Client: The target is GPX3, a glutathione peroxidase-like peroxiredoxin from Candida albicans. What kind of site does the binder cover?

Target sequence: MGNELLSTARIYTFKIPDAYNNVIDFDQFKNKVILIVNVASLCGFTPQYKELQLLYEKYHERGLEILGFPCNQFGNQEPLQEEEIVESCRRNFGVSFPIMKKTKVNIDCDGHESELYKYLKSEKPGEVGFKGVRWNFEKFIVNRKGEVVARFNSLITPLQLEGFIEQLLSE

Starting binder sequence: GLSLDELEDLLLRERREMYIKDMDYLERTRREKLREASGRADARRISRLYSHLREKTTESYEEQMREIREYMRKKRQ

Consultant: The site is mostly loops, around the target's Phe45, Gln77, Phe130, Trp135 and Leu155. The 77-residue minibinder lays two helices across it. All structures and outcomes here are computed predictions, with no experimental confirmation.

Client: Would you expect tyrosine in place of Met18, with aspartate in place of His52, to help this binder engage the target?

Consultant: No, it should hinder engagement severely. Met18, on the first helix, rests against the target's Phe45 and Leu155, while His52, on the second, hydrogen-bonds to its Asn76. The variant has no reliable placement, and neither substitution can be blamed alone.

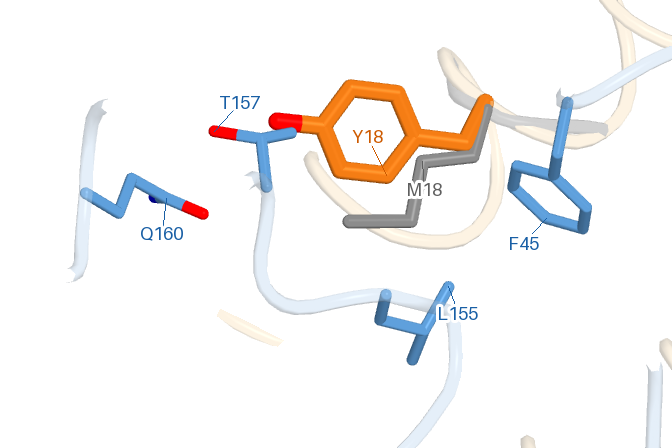
Tyrosine in place of Met18 near target Phe45 and Leu155, with the old binder overlaid, the old side chain gray, the new one orange and target residues blue. Throughout, dashed lines are the polar contacts of just the one model drawn; the text counts only contacts that most of the models share.

Client: Is leucine in place of Asp22 predicted to improve on the starting design?

Consultant: No, it is a large step backward. Asp22, on the first helix, hydrogen-bonds to the target's Gln77, Trp135 and Gly44 backbone. Leucine's side chain cannot make those bonds, which may be why no convincing complex emerges.

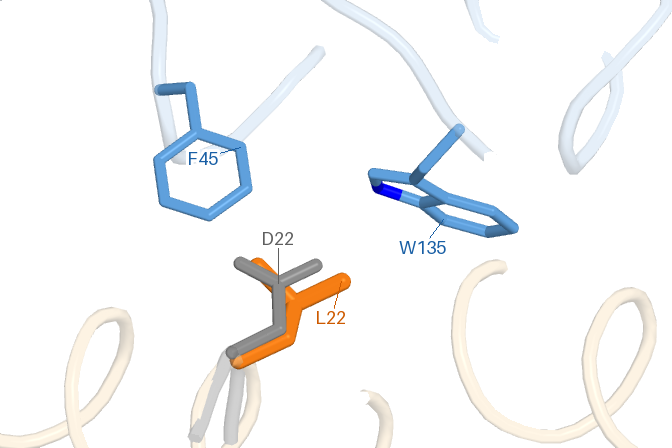
Leucine in place of Asp22 near target Phe45 and Trp135, with the old binder overlaid.

Client: Where does the variant with tryptophan in place of Leu11 and valine in place of Tyr25 land relative to the start?

Consultant: Far below it in the prediction. Leu11 touches the target's Glu127, and Tyr25 covers its Cys43, Gly44 and Pro47 while hydrogen-bonding to Thr46. Added bulk at one position or lost reach at the other could be responsible, but the new arrangement is too uncertain to tell.

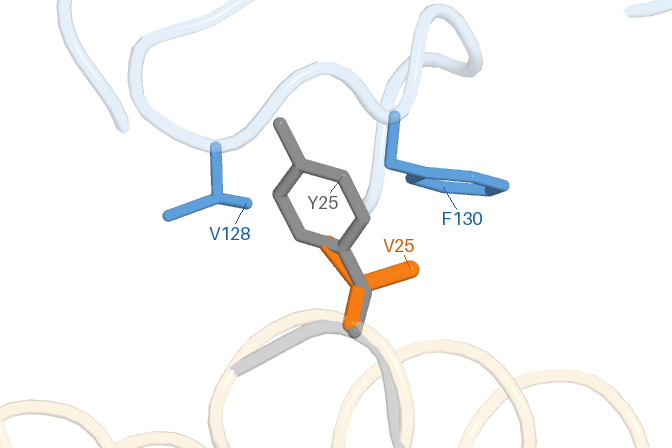
Valine in place of Tyr25, shown with target Val128 and Phe130 and the old binder overlaid.

Client: Would you expect phenylalanine in place of Tyr71 to help?

Consultant: Yes, it should help, and this becomes the current lead. The ring, late in the second helix, still lies against the target's Val128, Gly129 and Phe130, but gives up a hydrogen bond to the Val128 backbone. The contacts do not explain the gain.

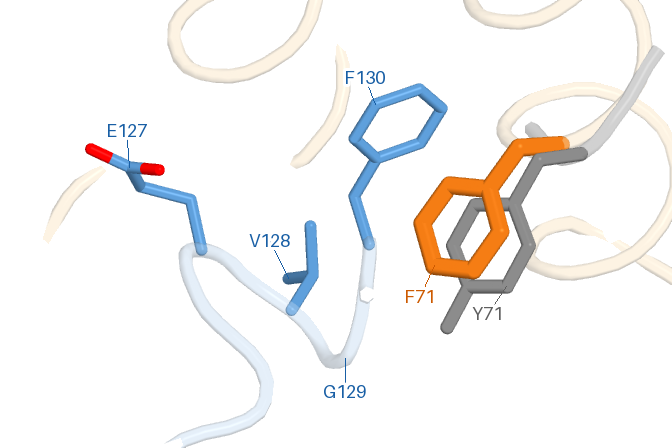
Phenylalanine in place of Tyr71 beside target Val128, Gly129 and Phe130.

Client: Is glutamine in place of Glu14 predicted to improve on the current lead?

Consultant: No, it is probably a step backward. Glu14 forms a salt bridge with the target's Arg134 and a hydrogen bond with its Asn153. Glutamine replaces these with a neutral hydrogen bond to Arg134. That loss may outweigh any relief from repulsion by the target's nearby Glu127.

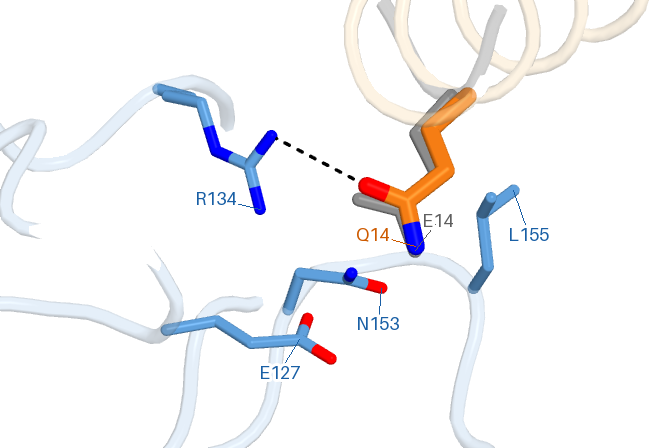
Glutamine in place of Glu14 among target Glu127, Arg134 and Asn153.

Client: Where does tyrosine in place of Glu14, with threonine in place of Met18, land?

Consultant: Far below the current lead, with no dependable predicted pose. The pair removes both the charge that meets the target's Arg134 and the long nonpolar side chain that reaches its Phe45. Either loss could matter.

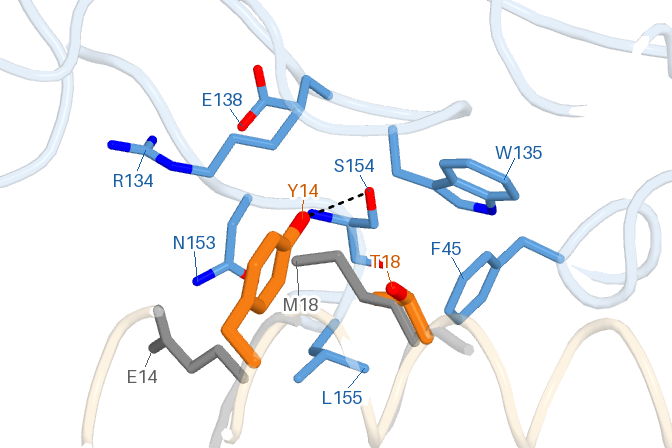
Tyrosine in place of Glu14 and threonine in place of Met18 near target Phe45, Arg134 and Leu155.

Client: Would you expect phenylalanine in place of Met18, with serine in place of Thr57, to help?

Consultant: No, it should hinder engagement. Phe18 keeps methionine's partners and adds the target's Trp135. On the second helix, Ser57 loses threonine's hydrogen bond to the target's Gln77 and only grazes Trp135. That looks the likelier cost, though the pair does not isolate it.

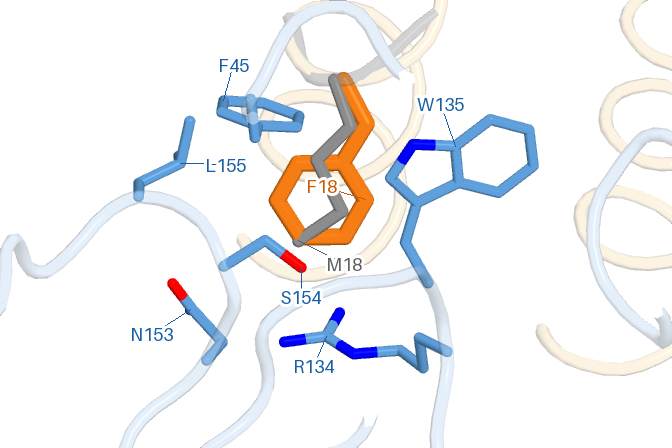
Phenylalanine in place of Met18 among target Phe45, Trp135 and Leu155.

Client: Is glutamine in place of Arg15, with tyrosine back in place of Phe71, predicted to be an improvement?

Consultant: Yes, a large one, and both carry forward. Arg15 leans on the target's Trp135, whereas Gln15 hydrogen-bonds to the backbone and side chain of its Arg134. Tyr71 bonds to the target backbone at Val128 and Gly129. This lead differs from the start only by Gln15, so the gain over the start belongs there. A neutral amide plausibly suits Arg134 better than another positive charge does.

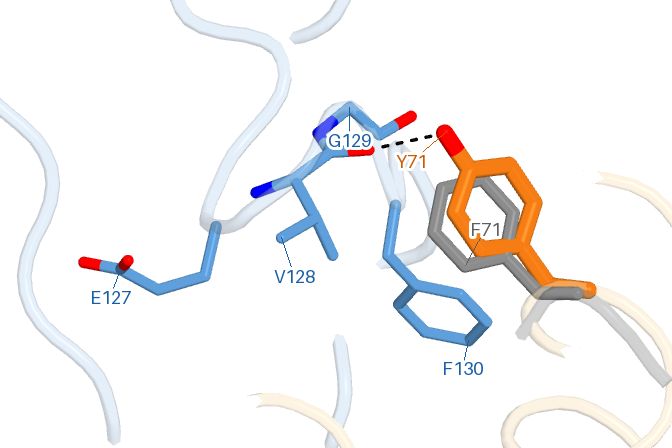
Tyrosine in place of Phe71 beside target Val128, Gly129 and Phe130.

Client: Where does isoleucine in place of Lys21, with methionine in place of Gln64, land relative to this lead?

Consultant: Far below it, as modelled. Lys21 lies against the target's Phe45 and Leu155, and Gln64 against its Arg134 and Trp135. Both positions become nonpolar, but without a trustworthy pose the cause stays unclear.

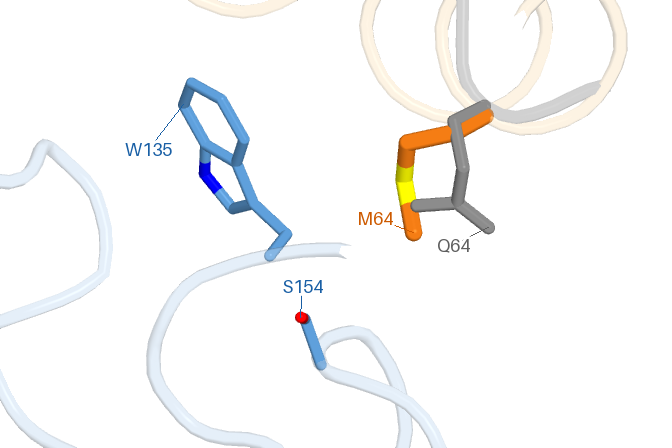
Methionine in place of Gln64, shown with target Trp135 and Ser154 and the old binder overlaid.

Client: Would you expect leucine in place of Asp22, with methionine in place of Ile68, to help?

Consultant: No, it should hinder engagement greatly. Leu22 touches the target's Gly44, Phe45 and Trp135 but makes none of aspartate's hydrogen bonds. Met68 meets the target's Phe130 as isoleucine does. Given leucine's result alone, the missing bonds are the likely cause.

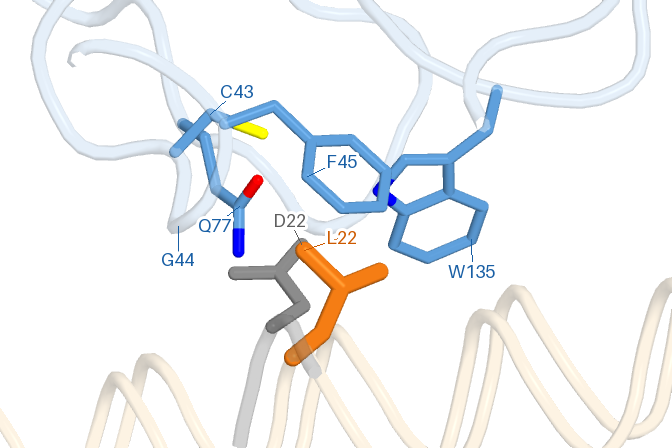
Leucine in place of Asp22 among target Gly44, Gln77 and Trp135.

Client: Is methionine in place of Gln64, by itself, predicted to be an improvement?

Consultant: No, it is roughly equal, so Gln64 stays. Methionine keeps contact with the target's Arg134 and trades Trp135 for Phe130, apparently an even exchange.

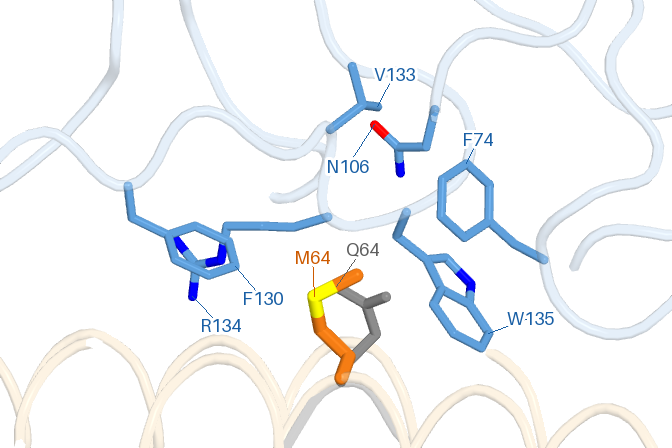
Methionine in place of Gln64 near target Phe130, Arg134 and Trp135.

Client: Where does glutamine in place of Asp22, with alanine in place of Ser60, land?

Consultant: On par with the current lead in the prediction, and neither is kept. Gln22 still hydrogen-bonds to the target's Gly44 backbone and Gln77, and swaps the Trp135 bond for one to the Leu42 backbone. Ala60 stays against the target's Phe74 and Trp135 but loses serine's bond to the Gly75 backbone. This suggests that position 22 needs hydrogen bonding more than charge.

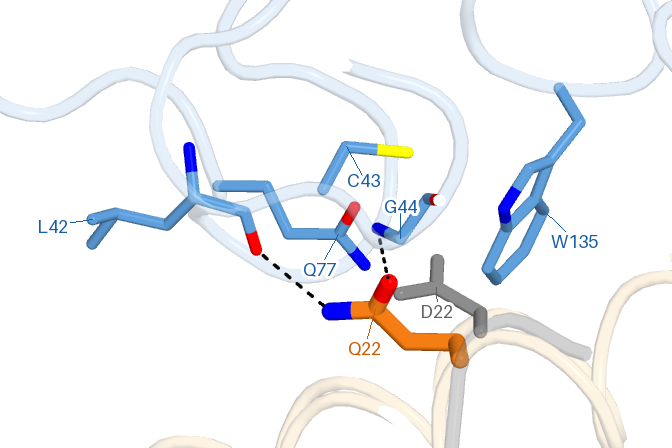
Glutamine in place of Asp22 among target Leu42, Gly44 and Gln77.

Client: Would you expect phenylalanine in place of Leu26 to help?

Consultant: No, predicted engagement seems unaffected, and Leu26 stays. Leucine only brushes the target's Leu42 and Gln77. The larger ring settles against Gln77, but covering a polar side chain at the rim seems to add little.

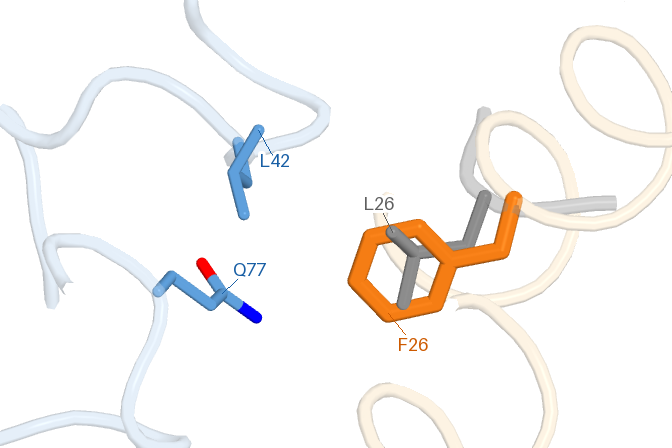
Phenylalanine in place of Leu26 near target Leu42 and Gln77.

Client: Is isoleucine in place of Lys21, alone, predicted to improve on the current lead?

Consultant: No, it is roughly equal, and the lead stands. Isoleucine keeps contact with the target's Phe45 and lets go of Leu155. Ile21 and Met64 are thus each tolerated alone yet fare very badly together, a warning against adding up single effects.

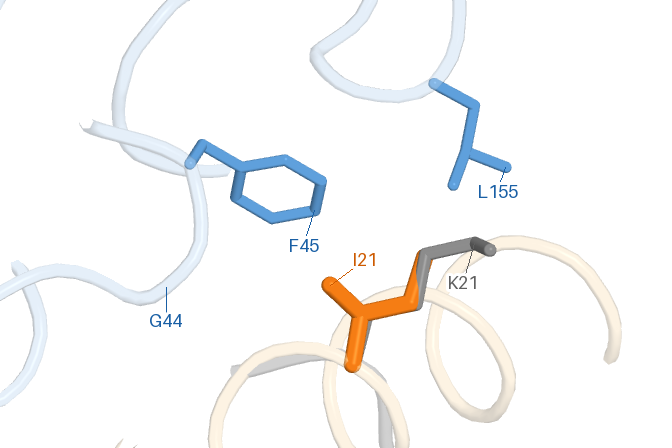
Isoleucine in place of Lys21 near target Phe45 and Leu155.

Client: Where does alanine in place of Arg35 land?

Consultant: On par, as computed, and it is not carried forward. Neither side chain at this first-helix position has a lasting contact with the target, which fits the lack of effect.

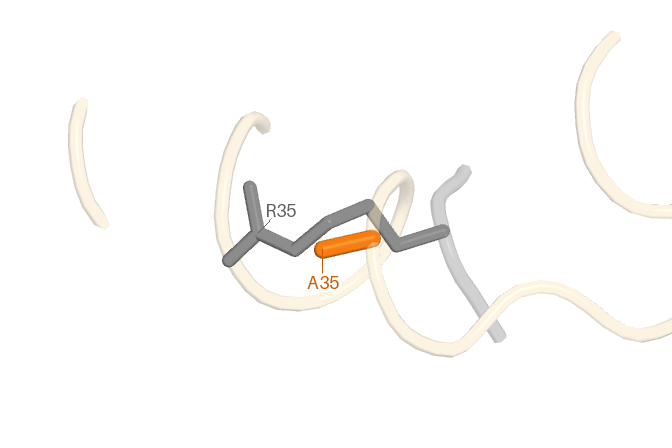
Alanine in place of Arg35, with no target residue close enough to show.

Client: Would you expect alanine in place of Ser60, with phenylalanine in place of Tyr71, to help?

Consultant: No, it should hinder engagement. Both keep their packing, but removing the two hydroxyls costs hydrogen bonds to the target backbone at Gly75, Val128 and Gly129. Phe71 is favorable in the starting design and Ala60 is tolerated alongside Gln22, so the cost may depend on the combination or on the rest of the binder.

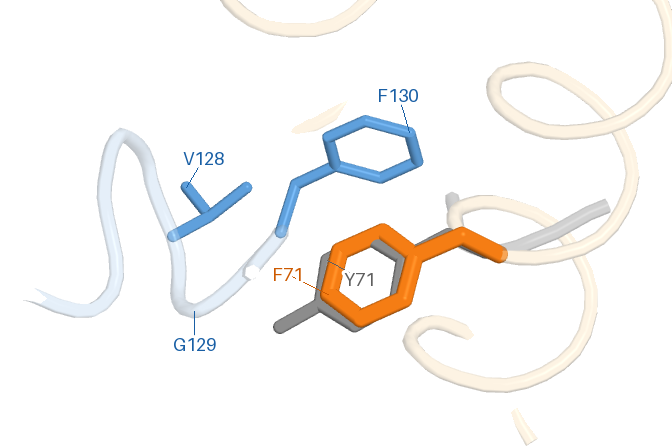
Phenylalanine in place of Tyr71 beside target Val128, Gly129 and Phe130.

Client: Is leucine in place of Asp22 predicted to be an improvement as the only change to the current lead?

Consultant: No, it is again a large step backward, with no credible placement. Even with Gln15 present, the binder seems to depend on hydrogen bonds from position 22 to the target around Gly44 and Gln77.

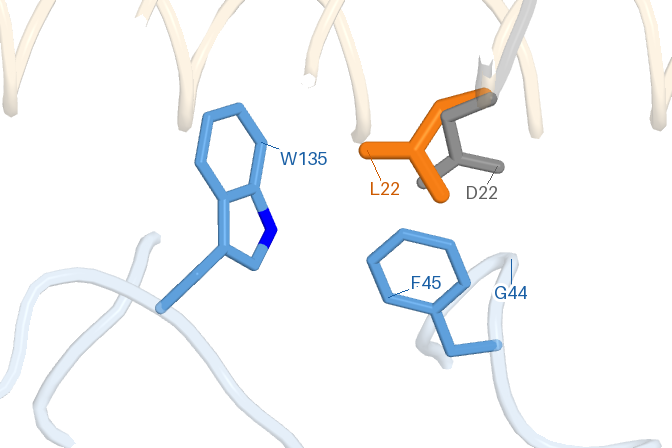
Leucine in place of Asp22 near target Gly44, Phe45 and Trp135, with the old binder overlaid.

Client: Where does glutamine in place of Leu7, with isoleucine in place of Lys21, land?

Consultant: Slightly above the current lead in the prediction, so both carry forward. Gln7 touches the target's Val128 as leucine does, and Ile21 keeps Phe45 while losing Leu155. The binder's Leu11 and Lys75 gain contacts with Val128, although Tyr71 stops packing against it. Since Ile21 alone is neutral, the small gain may come from Gln7 or from the pairing.

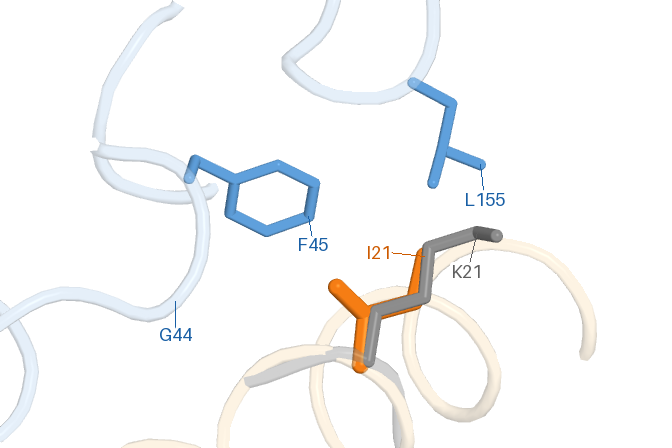
Isoleucine in place of Lys21 near target Gly44, Phe45 and Leu155.

Client: Would you expect phenylalanine in place of both Met18 and Tyr19 to help?

Consultant: No, modelled engagement seems unaffected, so neither is kept. Phe18 retains methionine's partners and adds the target's Arg134, while the binder's Glu14 and Tyr25 each lose a hydrogen bond, perhaps offsetting that. Position 19 has no consistent target contact either way.

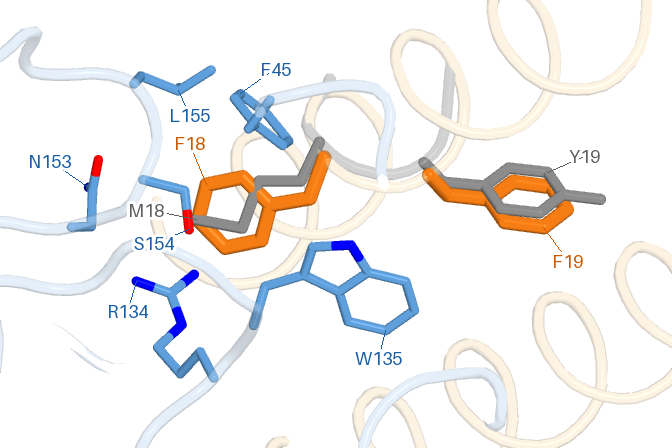
Phenylalanine in place of Met18 and Tyr19, shown with target Phe45, Arg134 and Trp135.

Client: Which design comes out best overall?

Consultant: The one with glutamine in place of Leu7, glutamine in place of Arg15 and isoleucine in place of Lys21. It is predicted to engage far better than the start, with a confidently modelled interface.

Its sequence: GLSLDEQEDLLLREQREMYIIDMDYLERTRREKLREASGRADARRISRLYSHLREKTTESYEEQMREIREYMRKKRQ

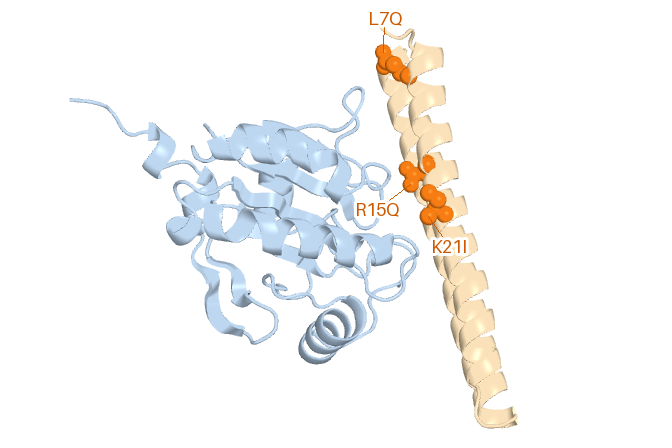
The whole final complex, with the target pale blue, the binder pale orange and side chains that differ from the start as orange spheres.

Client: What does this target want from a binder?

Consultant: On the binder's first helix, the predictions favor hydrogen-bonding residues around a nonpolar center. Gln15 gives the clearest gain and, with Glu14, engages the target's Arg134. Position 22 needs a polar partner for the target's Gly44 and Gln77, either aspartate or, alongside Ala60, glutamine. Between them, methionine or perhaps phenylalanine at 18 covers the target's Phe45 and Leu155, and farther along Tyr25 covers its Cys43 and Pro47.

On the second helix, they favor keeping Thr57 against the target's Gln77 and Trp135, and an aromatic ring at 71 against its Gly129 and Phe130. Binder positions 26 and 35 appear tolerant. The predictions argue against leucine at 22, arginine at 15 and probably a neutral residue at 14. They also disfavor pairing Ile21 with Met64, or removing the hydroxyls at 60 and 71 together.